Interviewer: The nanobody covers a largely helical surface of a death domain-containing protein from Stylophora pistillata, where acidic side chains surround a histidine and a phenylalanine.

The target is: MKDSLAYRGDDQEHANFYANQQPVTSGSGKPQFKQGTPSDDELEHLASNLGDAWKTLGRRLRIKDPKLEEIRQSNEVLSEKGYQMLRHWKGVKGSDATYQILGQALQHVLVNLRELAEEFCYEQQ

The starting nanobody, numbered sequentially rather than by an antibody scheme, is: QVQLVESGGGLVQAGGTLKLSCAASGSTSGINYMAWYRQAPGKQRELVASILNSRLIMYADSVKGRFTISKDNAENTLYLRMNSLKPEDTAVYYCKAAAFGSSDDYEYWGQGTQVTVSS

Predicted structure:
């Protein structure tokens, strides 16, 4: 599997554990995180794609469970729960709320949203 | 420098259809986000629909199923097709373009186009 990672057609690799890892490649194919922090607009877009994973992602971003429960109770719409969680994270971390941190959290085995990480947090190729 | 020019607004009866256009010109090569916002009198500007990286589309809940956002990359023009219009869709509609995830994020806004939906 190659090229446009979030949406690509297939090669034949693609199902065993080391085929699911993202290798570091040499040369111009090397994936790089975007610099800086995600905009609120990008976080809103991401939240609309998180679904039920929003709380698990929040834990990887080190938001405490009482805060996650507060967000769950205060918002009816699922995408808004994700958005408020991400806004809380960004508000707490400030300039440390980087694409790298977010991308690594999205790729965590318990979150397992690699395609979103590649779309939202890496430089597009 | 990027310029955004909206067109296609107007007066329409409830249930009607309008198609808004936003033509982008200038130094557009870094833009990876385009969106429609709207602002009704006395209310805050709100997101209506957006496209990120020319393919990830999001809609506000209030317009899902009625509005369709699209972009013509060759013409560098963003569209919003609005079907089944309601009086509560009455607002000034603004086009936004932005470059996110670079060393220097930047954004641009159009002047807006009025949409009025009569009952």
């Amino acid at each position: 599997m190659k090229d446009s990672l979030a949406y690509r057609g297939d090669d034949q690799e693609h199902a065993n554990f080391y085929a699911n890892q993202q290798p570091v490649t040499s040369g111009s194919g090397k994936p790089q995180f975007k610099q800086g922090t995600p905009s609120d607009d990008e976080l809103e877009h991401l939240a609309s794609n998180l679904g039920d994973a929003w709380k698990t992602l929040g834990r990887r971003l080190r938001i405490k469970d009482p805060k996650l429960e507060e967000i769950r109770q205060s918002n009816e719409v699922l995408s808004e729960k994700g958005y408020q969680m991400l806004r809380h994270w960004k508000g707490v971390k400030g300039s440390d709320a980087t694409y790298q941190i977010l991308g690594q959290a999205l790729q965590h085995v318990l979150v397992n949203l690699r395609e979103l990480a590649e779309e939202f947090c890496y430089e597009q190729q | 420098q990027v310029q955004l020019v909206e067109s296609g607004g107007g007066l329409v009866q409830a249930g009607g259809t309008l198609k808004l256009s936003c033509a982008a010109s200038g130094s557009t090569s870094g833009i990876n986000y385009m969106a429609w916002y709207r602002q009704a009198p006395g209310k805050q500007r709100e997101l209506v629909a957006s496209i990120l990286n020319s393919r990830l589309i999001m809609y506000a809940d209030s317009v899902k199923g009625r509005f369709t956002i699209s972009k013509d990359n060759a013409e560098n023009t963003l569209y919003l097709r609005m079907n089944s219009l309601k009086p509560e869709d009455t607002a000034v509609y603004y086009c936004k373009a932005a470059a996110f995830g670079s060393s220097d994020d930047y954004e641009y806004w159009g002047q807006g186009t009025q949409v009025t939906v009569s009952s």

Designer: All structures and binding effects here are predictions, not experimental findings. Swapped residues belong to the binder, and their partners to the target. Each mutant is compared with the reference, the best design so far.

Interviewer: Ile57 grazes target His45, and Phe100 in CDR3 rests against Ser39, Asp41 and Glu42. Could p.Ile57Thr/p.Phe100Leu tighten the hold?

Designer: No, the predicted hold is looser, with no reliable binding position. Losing the flat ring may matter, but either swap could be responsible.

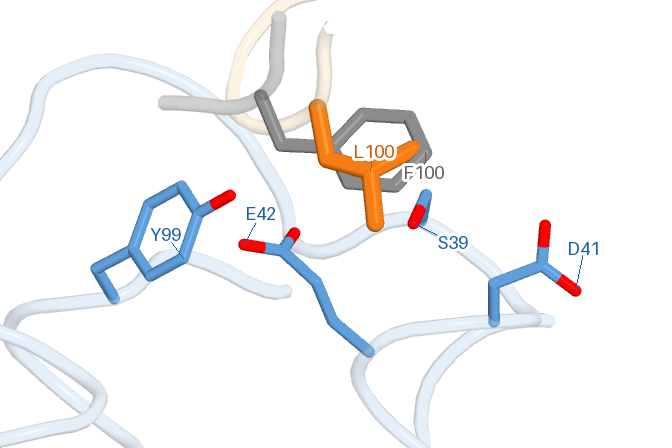
Here p.Phe100Leu is shown with the old side chain gray, the new orange, and target Ser39, Asp41, Glu42 and Tyr99 blue. Here and below, any dashes link polar atoms that lie close in one sampled model; the text counts only contacts that most of the models share.

Interviewer: Ile51 in CDR2 brushes His45, and Gly101's backbone hydrogen-bonds to target Tyr99. Does p.Ile51Pro/p.Gly101Leu improve binding?

Designer: No, predicted binding worsens and the placement is uncertain. Proline could distort the strand, or leucine crowd CDR3.

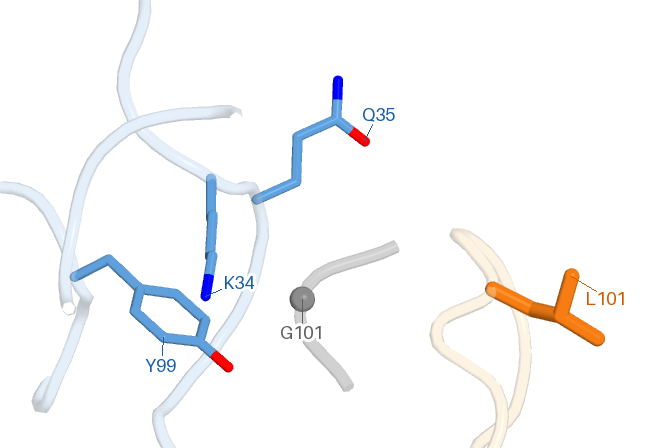
The p.Gly101Leu swap is overlaid on the earlier pose, near target Lys34, Gln35 and Tyr99.

Interviewer: Would p.Phe100Arg, replacing the ring against Asp41 and Glu42, hold more firmly?

Designer: No, less firmly, the predictions say, and no convincing pose emerges. Positive charge looks suited to those acids, but apparently cannot replace the ring.

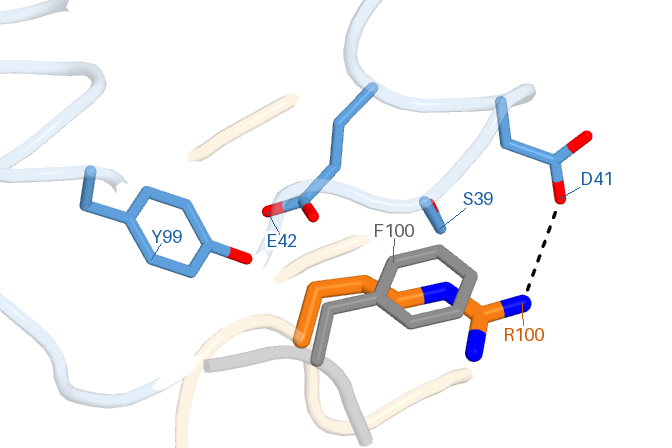
The p.Phe100Arg swap appears beside target Ser39, Asp41, Glu42 and Tyr99.

Interviewer: Tyr33 in CDR1 touches Asp41, while Met58 in CDR2 lies against Glu44, His45 and Ser48. Verdict on p.Tyr33Phe/p.Met58Ala?

Designer: Predicted to be highly beneficial, so this becomes the reference. Phe33 touches both Asp41 and His45, and Ala58 keeps only His45. The binder's framework joins in, with Leu47 meeting Glu44 and Asp61 hydrogen-bonding to Ser79. Trimming both side chains may allow closer seating, though neither swap can be credited alone.

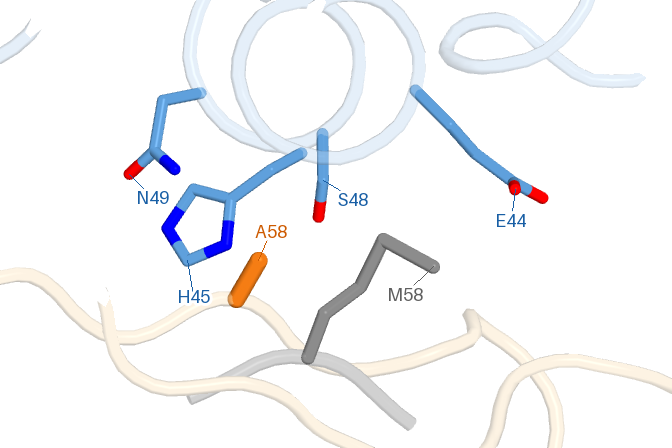
The p.Met58Ala swap is drawn with target Glu44, His45, Ser48 and Asn49.

Interviewer: Arg55 in CDR2 leans on Glu119 and forms a salt bridge with it. Would p.Arg55Gln bind more weakly or more strongly?

Designer: More weakly, by prediction. Gln55 hardly reaches Glu119, and losing the charge pair probably explains the cost.

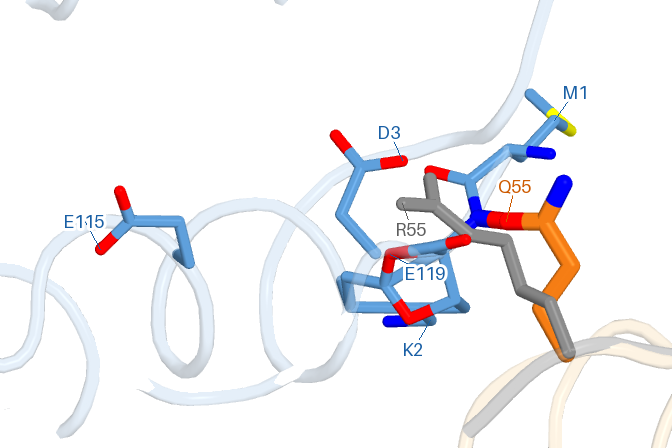
This view shows p.Arg55Gln near target Glu115 and Glu119.

Interviewer: Could p.Arg55Asn/p.Phe100Thr, changing that bridge and the ring over Ser39, Asp41 and Glu42, give a tighter hold?

Designer: No, a far looser one is predicted. Asn55 has no lasting partner, while Thr100 hydrogen-bonds to Ser39 and touches Glu42. The binder shifts: Leu52 gains His45, Phe33 loses it, and Asn53 loses a hydrogen bond to Glu119. Two anchors may be weakened together.

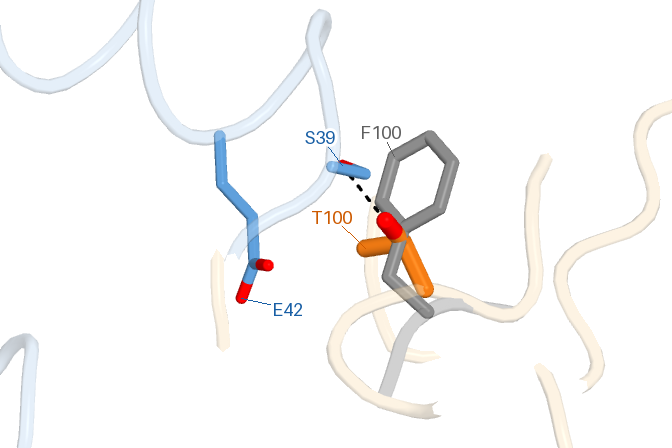
The p.Phe100Thr swap sits by target Ser39 and Glu42, with the old binder overlaid on the new pose.

Interviewer: Ile51 skims His45. Leu56 in CDR2 bonds to His45 through its backbone and nestles against Glu119 and Phe120. Does p.Ile51Ser/p.Leu56Tyr improve binding?

Designer: No, modelled binding is much worse, without a dependable pose. Tyrosine may be too bulky there, although the serine could contribute.

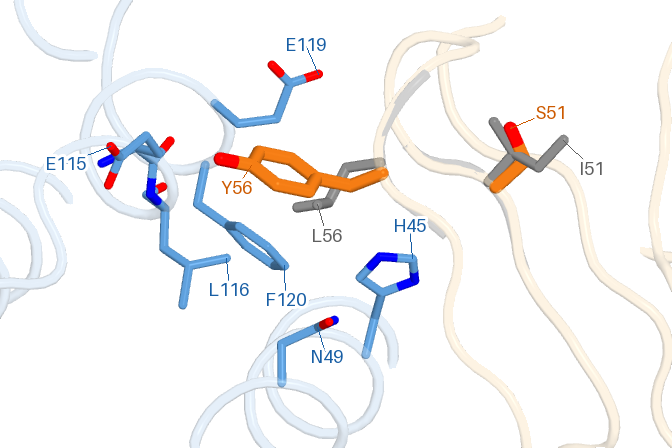
The p.Ile51Ser/p.Leu56Tyr swaps appear with target His45, Asn49, Leu116, Glu119 and Phe120.

Interviewer: Would p.Ile51Ser alone, at that marginal His45 contact, hold more firmly?

Designer: No, less firmly in the prediction. Ser51 still grazes His45, so contacts don't explain it; isoleucine may support the nanobody's own core. The pair fares worse still, suggesting Tyr56 adds a cost.

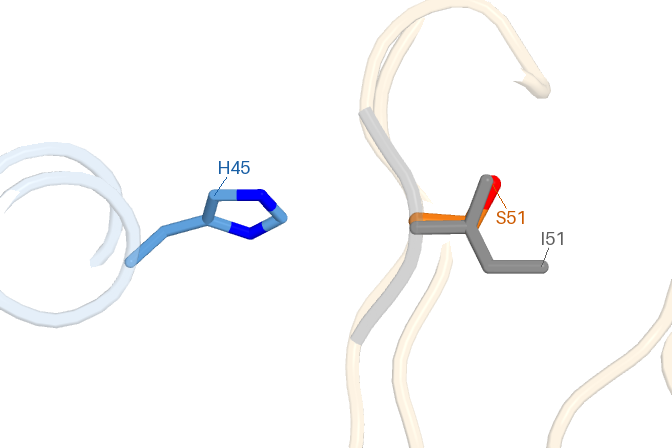
The p.Ile51Ser swap is shown near target His45.

Interviewer: Verdict on p.Ile51Met/p.Gly101Trp, again at the faint His45 contact and the backbone bond to Tyr99?

Designer: Predicted to be severely detrimental, with the docking unresolved. Tryptophan may not fit where glycine brings the backbone close, but methionine's share is unknown.

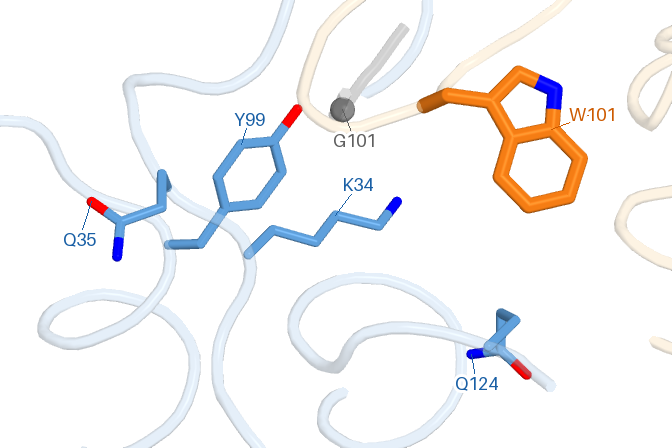
The p.Gly101Trp swap is drawn among target Lys34, Gln35, Tyr99 and Gln124.

Interviewer: Ser54 in CDR2 has no consistent target partner. Would p.Ser54Gly bind more weakly or more strongly?

Designer: More strongly, by prediction, and it joins the reference. Gly54 has no stable partner either, so contacts offer no explanation. Glycine may ease the turn between binder Asn53 and Arg55.

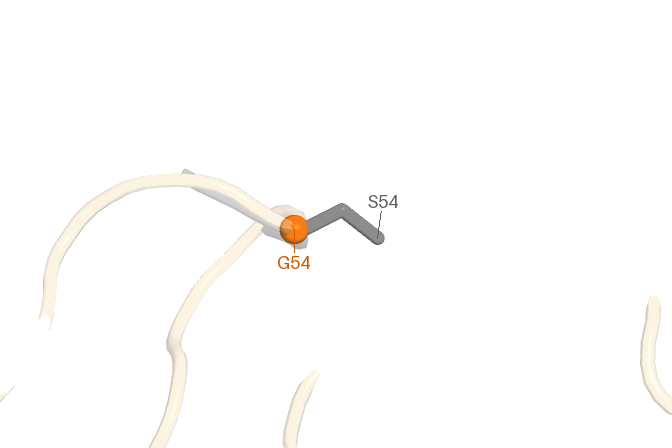
The p.Ser54Gly swap is shown with no target residue close enough to draw.

Interviewer: Leu52 in CDR2 sits against Glu119 and Phe120. Could p.Leu52Phe tighten the hold?

Designer: No, the computed hold is far looser, and no trustworthy pose remains. The space probably cannot take a rigid ring.

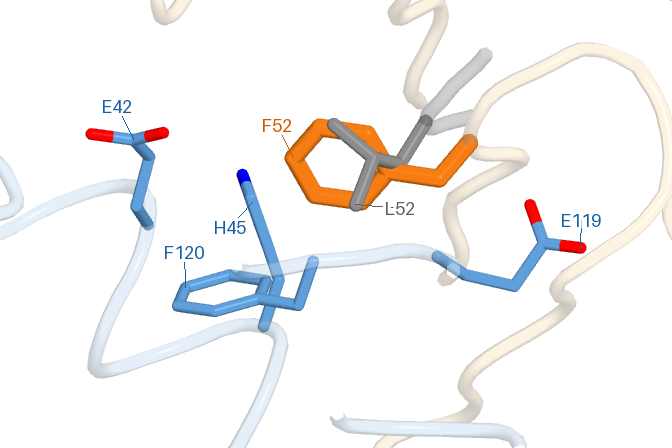
The p.Leu52Phe swap appears with target Glu42, His45, Glu119 and Phe120.

Interviewer: Asn53 hydrogen-bonds to Glu119's side chain and backbone and touches Gln124. Tyr59's backbone bonds to Ser48. Does p.Asn53Ile/p.Tyr59Leu improve binding?

Designer: No, predicted binding is much worse. Leu59 keeps the backbone bond, but Ile53 retains only Gln124. Binder Leu56 gains Asn49, while Arg55 loses its packing against Glu119 and a hydrogen bond to Gln124. Losing Asn53's amide is the likelier cause, though it isn't isolated.

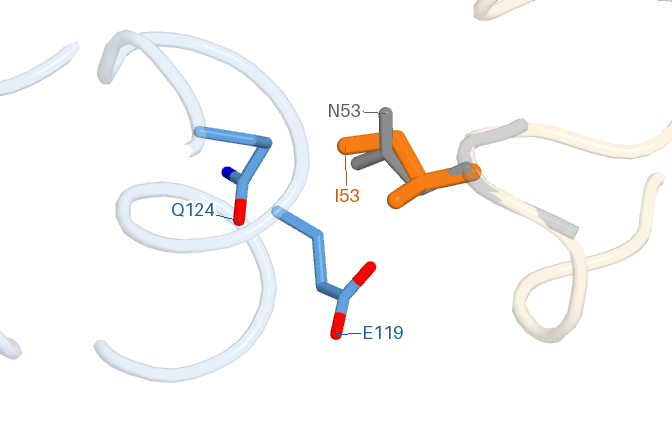
The p.Asn53Ile swap is shown beside target Glu119 and Gln124.

Interviewer: Leu56 now touches His45, Leu116, Glu119 and Phe120, and Phe100 still covers Ser39, Asp41 and Glu42. Would p.Leu56Asn/p.Phe100Tyr hold more firmly?

Designer: Yes, more firmly in the prediction, making it the reference. Asn56 gives up Leu116 and Phe120, keeps Glu119 and its backbone bond to His45, and adds another hydrogen bond to His45. Tyr100 keeps the ring's contacts and hydrogen-bonds to Asp41. Both plausibly suit this polar surface, but their contributions can't be separated.

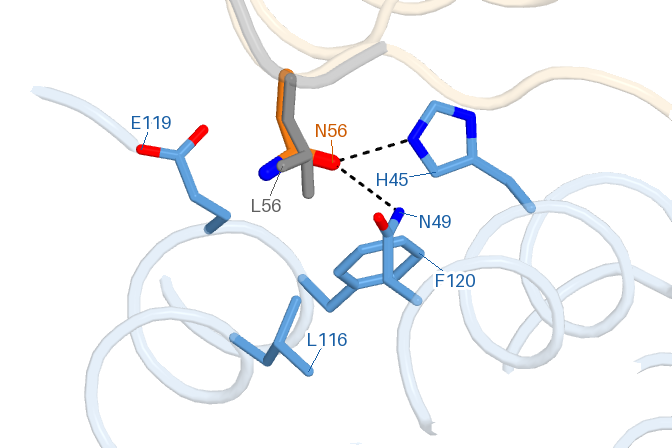
The p.Leu56Asn swap is drawn with target His45, Asn49, Leu116, Glu119 and Phe120.

Interviewer: Phe33 lies against Asp41 and His45, and Ser102 in CDR3 brushes Gln35. Verdict on p.Phe33Gly/p.Ser102Ala?

Designer: Predicted to be strongly detrimental, with no settled placement. Removing the ring probably leaves a gap, though alanine may contribute.

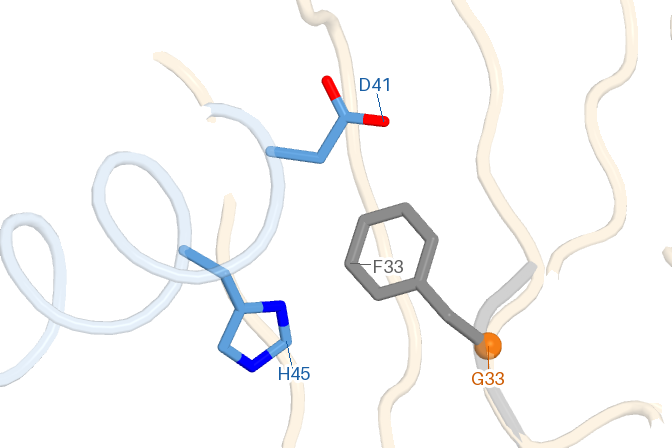
The p.Phe33Gly swap is overlaid on the earlier pose, by target Asp41 and His45.

Interviewer: Would p.Leu52Ile, at the contact with Glu119 and Phe120, bind more weakly or more strongly?

Designer: Probably neither; the predictions are roughly equal, so leucine stays. Ile52 keeps Phe120 and trades Glu119 for His45, which binder Phe33 loses. A similarly sized aliphatic side chain seems tolerated.

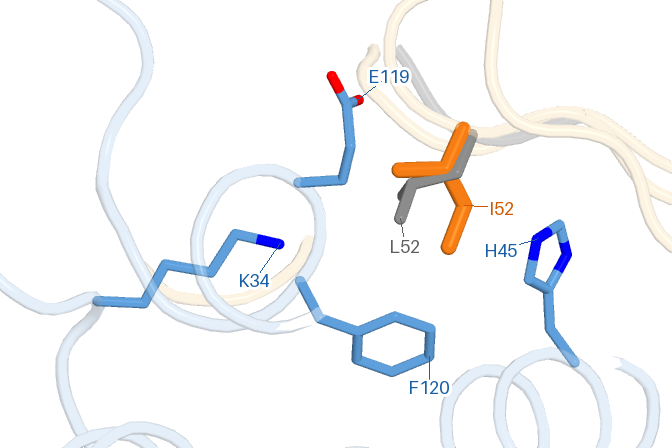
The p.Leu52Ile swap appears with target Lys34, His45, Glu119 and Phe120.

Interviewer: Ile57 in CDR2 only skims His45 and Asn49. Could p.Ile57Arg tighten the hold?

Designer: No, the predicted hold stays similar, and the reference stands. Arg57 bonds to Asn49 through its backbone, so the side chain seems to add little.

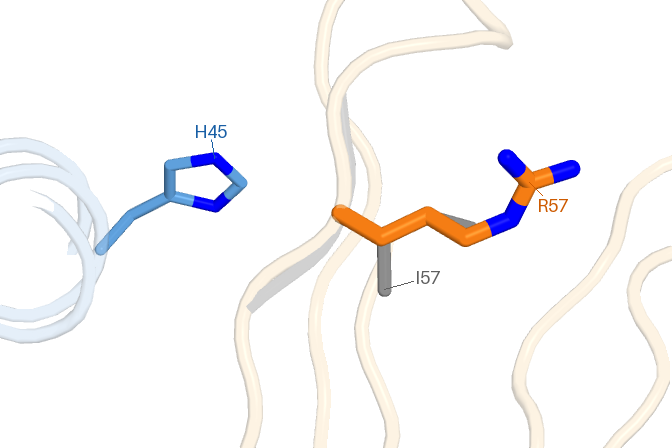
The p.Ile57Arg swap is shown near target His45.

Interviewer: Tyr100 covers Ser39, Asp41 and Glu42 and hydrogen-bonds to Asp41. Does p.Tyr100Asp improve binding?

Designer: No, predicted binding is far worse. Asp100 just grazes Glu42 and Tyr99. Binder Phe33 loses His45, and the backbone bonds from Tyr59 to Ser48 and Gly101 to Gln35 disappear. Losing the ring while placing an acid beside acids probably unsettles the interface.

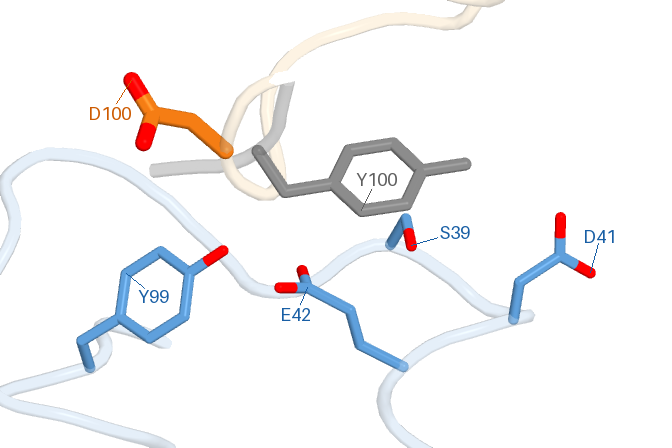
The p.Tyr100Asp swap is drawn with target Ser39, Asp41, Glu42 and Tyr99.

Interviewer: Which design comes out best?

Designer: The one carrying p.Tyr33Phe/p.Ser54Gly/p.Leu56Asn/p.Met58Ala/p.Phe100Tyr, predicted to bind far better than the start, with a confidently modelled interface.

Its sequence is: QVQLVESGGGLVQAGGTLKLSCAASGSTSGINFMAWYRQAPGKQRELVASILNGRNIAYADSVKGRFTISKDNAENTLYLRMNSLKPEDTAVYYCKAAAYGSSDDYEYWGQGTQVTVSS

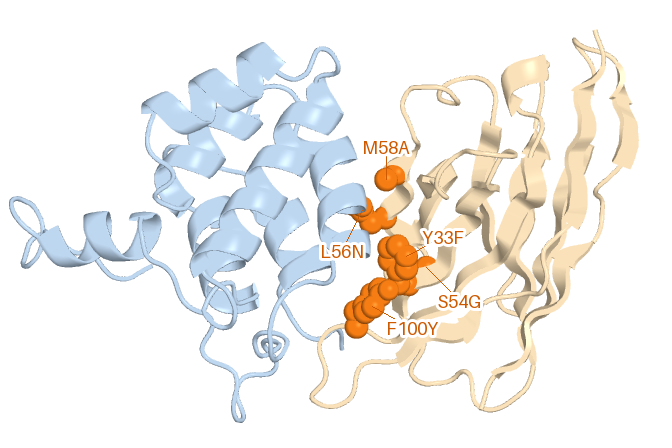
The final complex shows the target in pale blue, the binder in pale orange and the changed side chains as orange spheres.

Interviewer: What does this target want from a binder?

Designer: Around target Asp41, the predictions favor aromatic rings at binder positions 33 and 100, alongside Tyr37's hydrogen bond and Lys96's salt bridge, the latter two never varied. Target His45 takes hydrogen bonds from Ser50 and Asn56, with a small Ala58 beside it. Target Glu119 suits Asn53's amide and Arg55's charge, and Phe120 suits leucine or isoleucine at 52. Ile51 and Gly54 seem to help indirectly, and Gly101 offers its backbone to Gln35 and Tyr99.

The predictions disfavor a ring at 52, a neutral residue at 55 and either charge at 100. On the weaker evidence of paired swaps, they also discourage bulk at 56 or 101 and stripping away the ring at 33.